# Nanobody design against a Thermus HypC/HybG/HupF family hydrogenase formation chaperone

Target sequence: MCLAIPGRIVELLDENDHFAVVEVAGVRRKINVDLLKQEGVRPGDWVLIHVGFAMSKVSEEQAQAQLRLLAMLDEEAQAVEEVQGYRFD

Starting nanobody, numbered sequentially like the target: QVQLQESGGGLVQAGGSLRLSCAASGSVSSDYAMTWYRQAPGKQREWVATMLTESLIFYASSVEGRFTLSRDNAKNTVYLQMNSLKPEDTAVYYCNLFQDDDDYWGQGTQVTVSS

All structures here are computer models, and the binding outcomes are predicted from them rather than measured.

## CDR2 and the acidic residues of CDR3

The first candidate, Phe58Asn, replaces a CDR2 ring that rests against the target's Leu35 and Met55. It ranks worse than the starting nanobody, which remains the working design. No reliable binding pose emerges, plausibly because a small polar amide cannot cover these nonpolar side chains as the ring does.

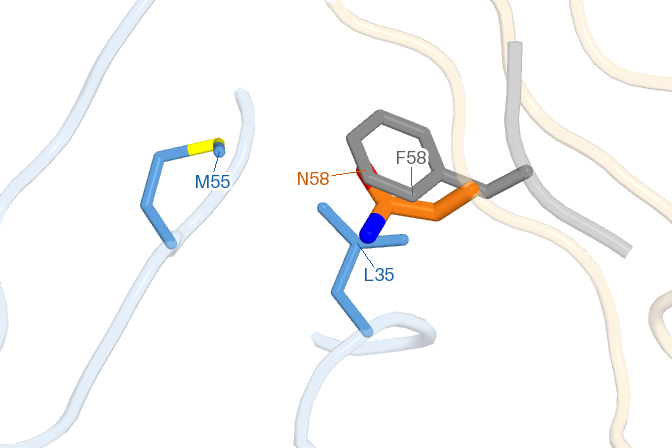
Phe58Asn beside the target's Leu35 and Met55; close-ups show the old side chain in gray, the new one in orange and target residues in blue. Each close-up shows one of several predicted models, with close polar atoms joined by dashes; some don't hold up in repeat predictions, and the text doesn't count them.

Asp102Lys reverses the charge of a CDR3 residue with no consistent target contact. Predicted binding is weaker, and the mutation is dropped. The model cannot place this binder with confidence. No lost contact explains the result, though a positive charge may be unwelcome in a loop facing the target's Arg29 and Lys30.

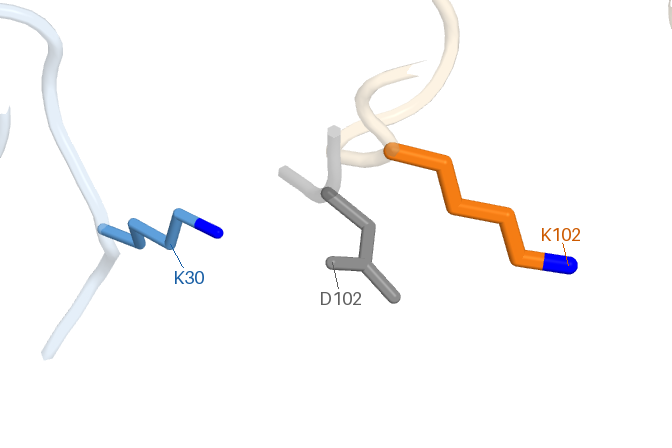
Asp102Lys with the target's Lys30.

Next door, Asp101Thr removes a carboxylate that forms a salt bridge with the target's Arg29. The candidate ranks about level with the working design and is not adopted. Threonine only grazes Arg29 and Lys30, and the binder's Phe98 loses contact with the target's Phe53. The salt bridge appears dispensable.

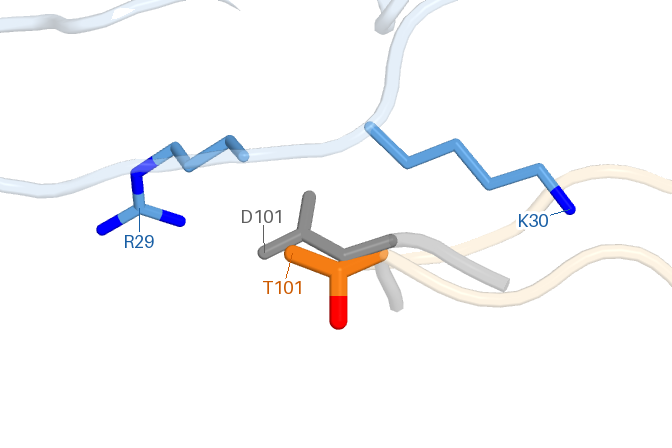
Asp101Thr with the target's Arg29 and Lys30.

Ala33Gly + Asp101Glu lengthens that same acid and removes a CDR1 methyl group that touches the target's Phe53. The pair outperforms the start in silico and becomes the working design. Gly33 just brushes the target's Val51 and Phe53. Glu101 keeps the salt bridge, lies against Arg29 and hydrogen-bonds to the backbone of Lys30, while the binder's Phe98 gains contact with the target's Ile31 and Asn32. Longer reach and a closer fit could both help, but neither mutation can be credited alone.

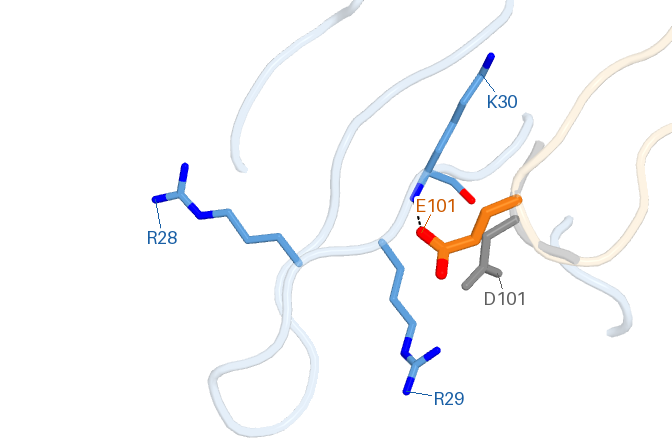
Asp101Glu with the target's Arg28, Arg29 and Lys30.

## The nonpolar surface around the target's Phe53

Phe58Leu puts an aliphatic side chain in place of the ring on the target's Leu35 and Met55. It is predicted to bind much more weakly and is discarded. As with asparagine, there is no dependable pose. Hydrophobicity alone seems insufficient here, and the ring's breadth and flat shape probably matter.

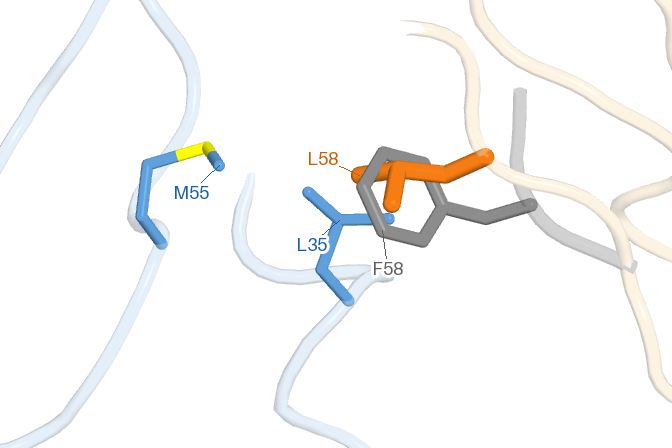
Phe58Leu with the target's Leu35 and Met55.

Leu52Trp enlarges the CDR2 residue that contacts the target's Phe53 and Met55. This candidate ranks far worse, so leucine stays. The complex is not modeled confidently, and the indole may be too bulky for the space.

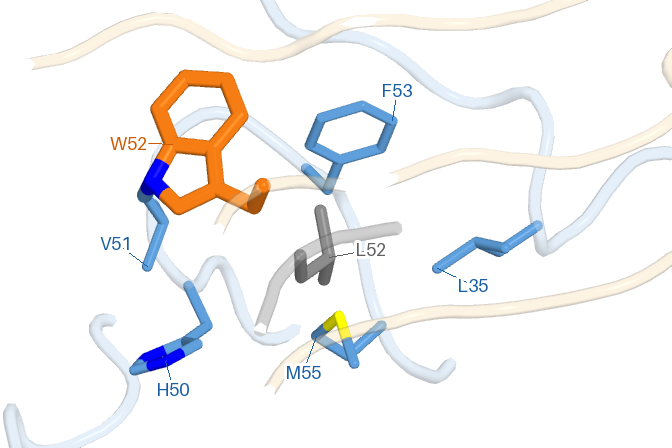
Leu52Trp among the target's Leu35, His50, Val51, Phe53 and Met55.

Leu52Tyr + Glu101Met replaces that same leucine along with the glutamate that engages the target's Arg29 and Lys30 backbone. The combination is expected to reduce affinity sharply and is set aside. Again no trustworthy pose results. Tyrosine may crowd the site and methionine cannot form a salt bridge, but their effects cannot be separated.

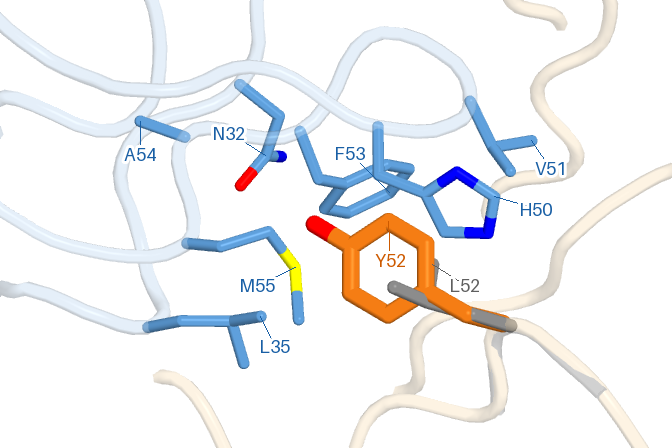
Leu52Tyr, overlaid on the earlier design's pose, near the target's Leu35, Phe53 and Met55.

Leu52Ala trims the side chain lying on the target's Phe53 and Met55 to a methyl group. Predicted binding is much weaker, and the working design is unchanged. Alanine still touches Phe53 but no longer reaches Met55. With the larger substitutions, this suggests a space that needs filling but has little room to spare.

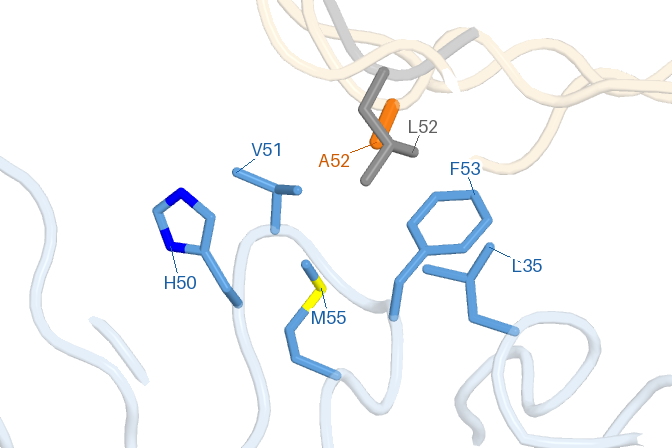
Leu52Ala near the target's Val51, Phe53 and Met55.

In CDR3, Phe98Trp expands a ring that contacts the target's Phe19, Lys30, Ile31, Asn32, Gly52 and Phe53. It underperforms in silico by a wide margin and is not kept. Tryptophan misses Ile31 and Asn32, the binder's Glu101 loses its hydrogen bond to the Lys30 backbone, and its Asp103 comes off Phe19. The larger ring probably sits less snugly and disturbs the loop.

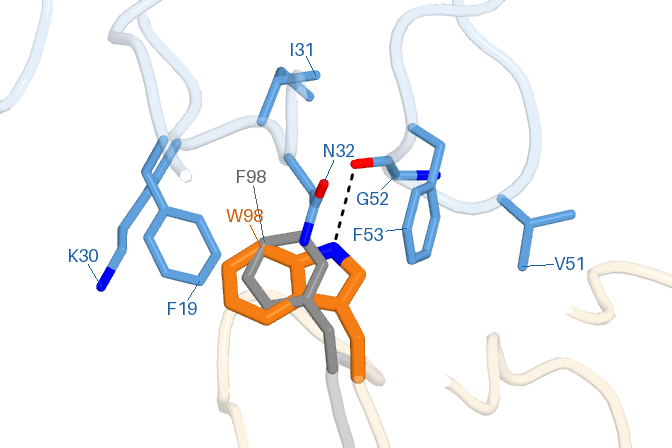
Phe98Trp among the target's Phe19, Lys30, Ile31, Asn32, Gly52 and Phe53.

Leu52Val + Phe58Met alters both CDR2 residues that touch the target's Met55, the first also meeting Phe53 and the second Leu35. The pair ranks worse and is left behind. Val52 contacts the target's Val51 and Phe53, and Met58 retains only Leu35. The binder's Leu56 picks up Met55, apparently without making up for the loss. Either mutation, or both, could be responsible.

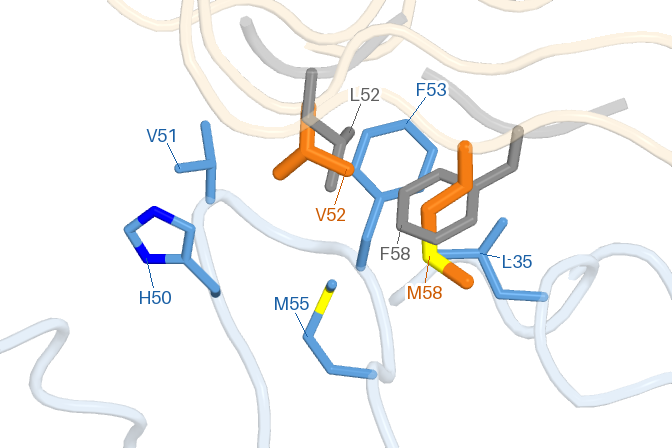
Leu52Val + Phe58Met with the target's Leu35, Val51, Phe53 and Met55.

Phe98Val substitutes a short, branched side chain for the CDR3 ring spanning the target's Phe19 and Phe53. It is predicted to bind far more weakly, so phenylalanine remains. The model finds no convincing pose, and valine is probably too small to bridge those residues.

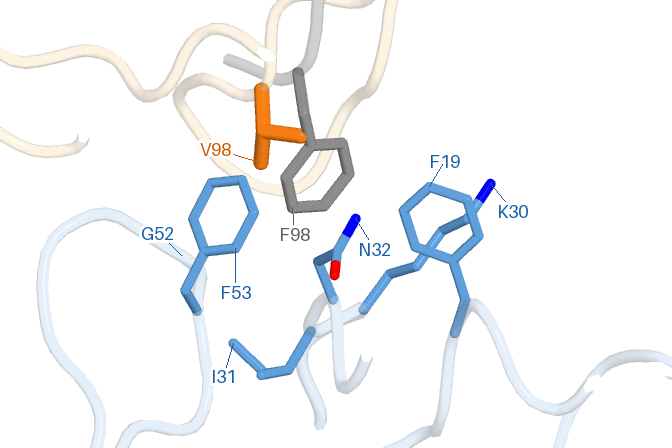
Phe98Val with the target's Phe19, Lys30, Gly52 and Phe53.

Phe98Ile places a somewhat longer aliphatic group at the same site, where the ring also touches the target's Lys30, Ile31, Asn32 and Gly52. This too ranks far worse and is dropped. Isoleucine reaches only Phe19 and Phe53, and the binder's Glu101 again loses its hydrogen bond to the target backbone. The site seems to select for phenylalanine's particular size and shape.

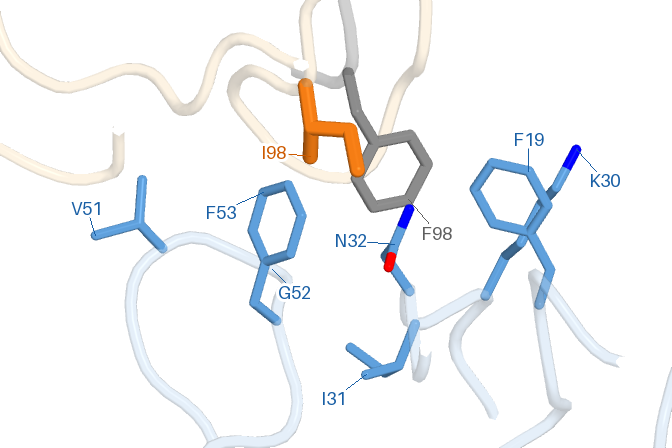
Phe98Ile with the target's Phe19, Lys30, Ile31, Asn32 and Phe53.

Thr50Leu makes a CDR2 residue that touches the target's Phe53 larger and more hydrophobic. Predicted binding is essentially unchanged, and threonine is retained. Leucine contacts both Leu35 and Phe53, and the binder's Trp47 gains a hydrogen bond to the backbone of the target's Asp34. The position appears tolerant, though the added contacts bring no evident benefit.

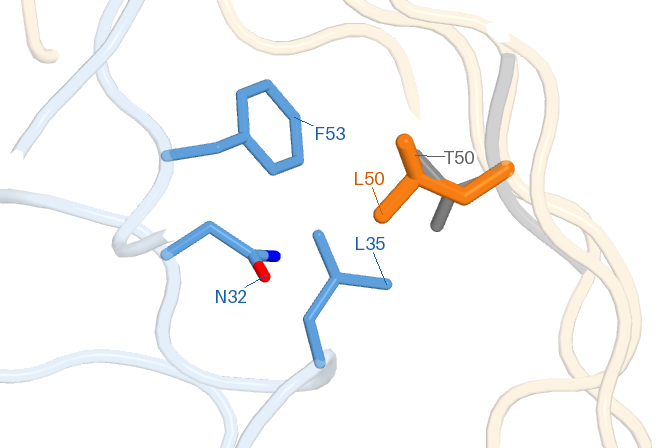
Thr50Leu with the target's Asn32, Leu35 and Phe53.

## CDR3 against the target's Phe19 and Lys30

Asp103Glu extends an acid that touches the target's Phe19 and forms a salt bridge with Lys30. The mutation is expected to enhance affinity and joins the working design. Glu103 keeps both interactions and also lies against Lys30. In the framework, Gln44 now touches and hydrogen-bonds to the target's Asn16, and Arg45 forms a salt bridge with the target's Asp14. The extra methylene may let the charges pair while improving packing.

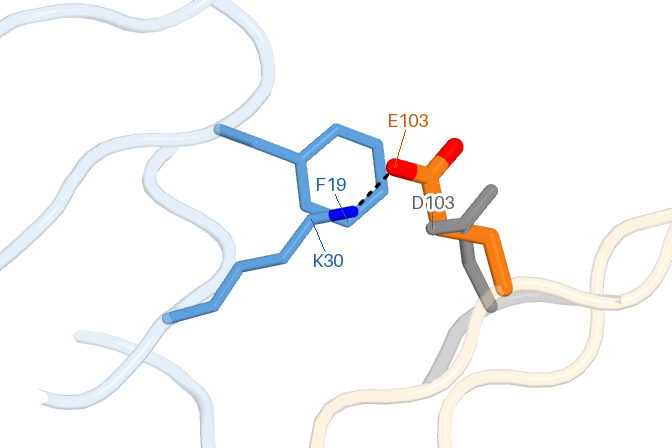
Asp103Glu with the target's Phe19 and Lys30.

Phe98Pro exchanges the ring nestled among the target's Phe19, Lys30 and Phe53 for a compact cyclic residue. It underperforms badly in silico and is not carried forward. No pose is well defined. Proline lacks the ring's reach and may also distort the CDR3 backbone.

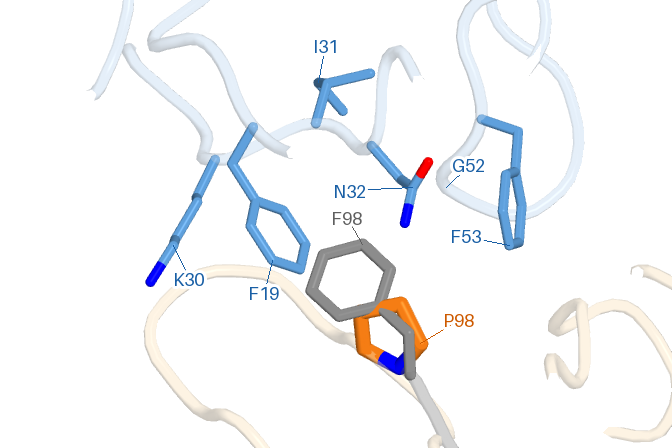
Phe98Pro with the target's Phe19, Lys30, Gly52 and Phe53.

## CDR1

Ser30Gly removes a binder side chain that has no persistent contact with the target. The candidate ranks better and becomes the working design. Gly30 makes no lasting contact either, and the binder's Leu52 loses a contact with the target's Val51. The contacts do not explain the gain, although glycine might let CDR1 adopt a more suitable conformation.

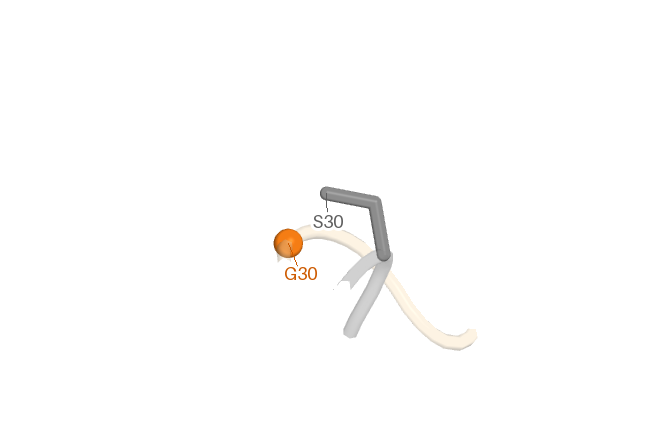
Ser30Gly, with no target residue close enough to draw.

Gly33Arg introduces a long, charged side chain where glycine only skims the target's Val51 and Phe53. Predicted binding is far weaker, and glycine stays. Arginine presses on both residues and hydrogen-bonds to the target's Gln84, but the binder shifts. Its Ser61 gains a hydrogen bond to the target's Gln38, and its Phe98 leaves Phe19 while picking up Gly85 and Tyr86. The binder's Asp31 also loses Val51, and Arg45 loses its backbone hydrogen bond with the target's His18. Accommodating arginine seems to cost more than the new contacts return.

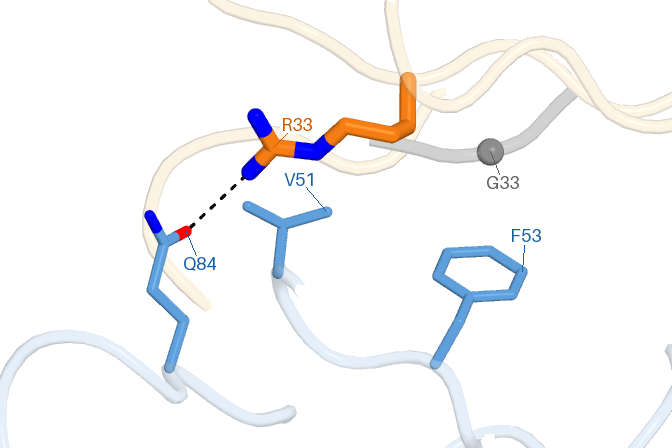
Gly33Arg with the target's Val51, Phe53 and Gln84.

## What the target wants from a binder

The best design carries Ser30Gly + Ala33Gly + Asp101Glu + Asp103Glu. It ranks far better than the start, and its interface is modeled with confidence.

Final sequence: QVQLQESGGGLVQAGGSLRLSCAASGSVSGDYGMTWYRQAPGKQREWVATMLTESLIFYASSVEGRFTLSRDNAKNTVYLQMNSLKPEDTAVYYCNLFQDEDEYWGQGTQVTVSS

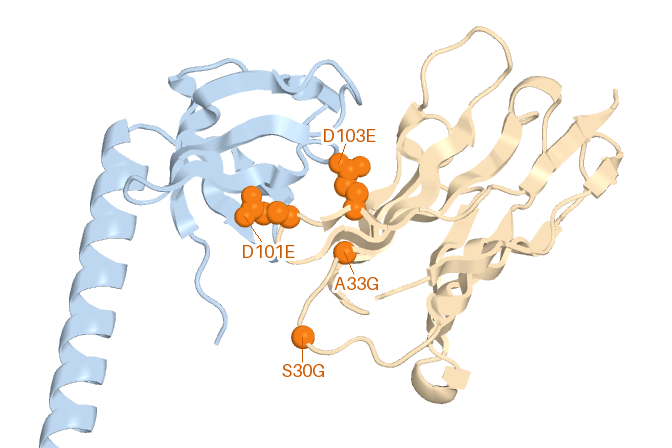
The final complex, with the target in pale blue, the binder in pale orange and side chains that differ from the start as orange spheres.

The predictions favor a closely fitted hydrophobic core. Binder position 98 prefers phenylalanine, which reaches from the target's Phe19 across Lys30, Ile31 and Asn32 to Gly52 and Phe53. Leucine at 52 covers the target's Phe53 and Met55, and phenylalanine at 58 covers Leu35 and Met55. Every candidate altering one of these three ranks worse, whereas binder position 50 accepts threonine or leucine.

Beside this core, the models favor acidic CDR3 residues facing the target's Arg29 and Lys30. Glutamate at 103 has the clearest support, since it was tested alone. Glutamate at 101 is supported only together with Gly33, and in the final model it packs against both basic residues and bonds to the Lys30 backbone, without a steady salt bridge to Arg29. In CDR1, glycine is favored at 30, and a small residue appears to suit 33.

The binder's framework contributes too, though it was never varied. Tyr37 touches the target's His18 and Asp34 and hydrogen-bonds to Asn32 and Asp34, Trp47 rests on Asp34 and Leu35, and Arg45 makes a backbone hydrogen bond with His18.

The predictions argue against enlarging or shrinking the three core side chains, placing lysine at binder position 102, or placing arginine at 33. They also suggest that extra contacts are of little value when they displace Phe98 from its seat against the target's Phe19.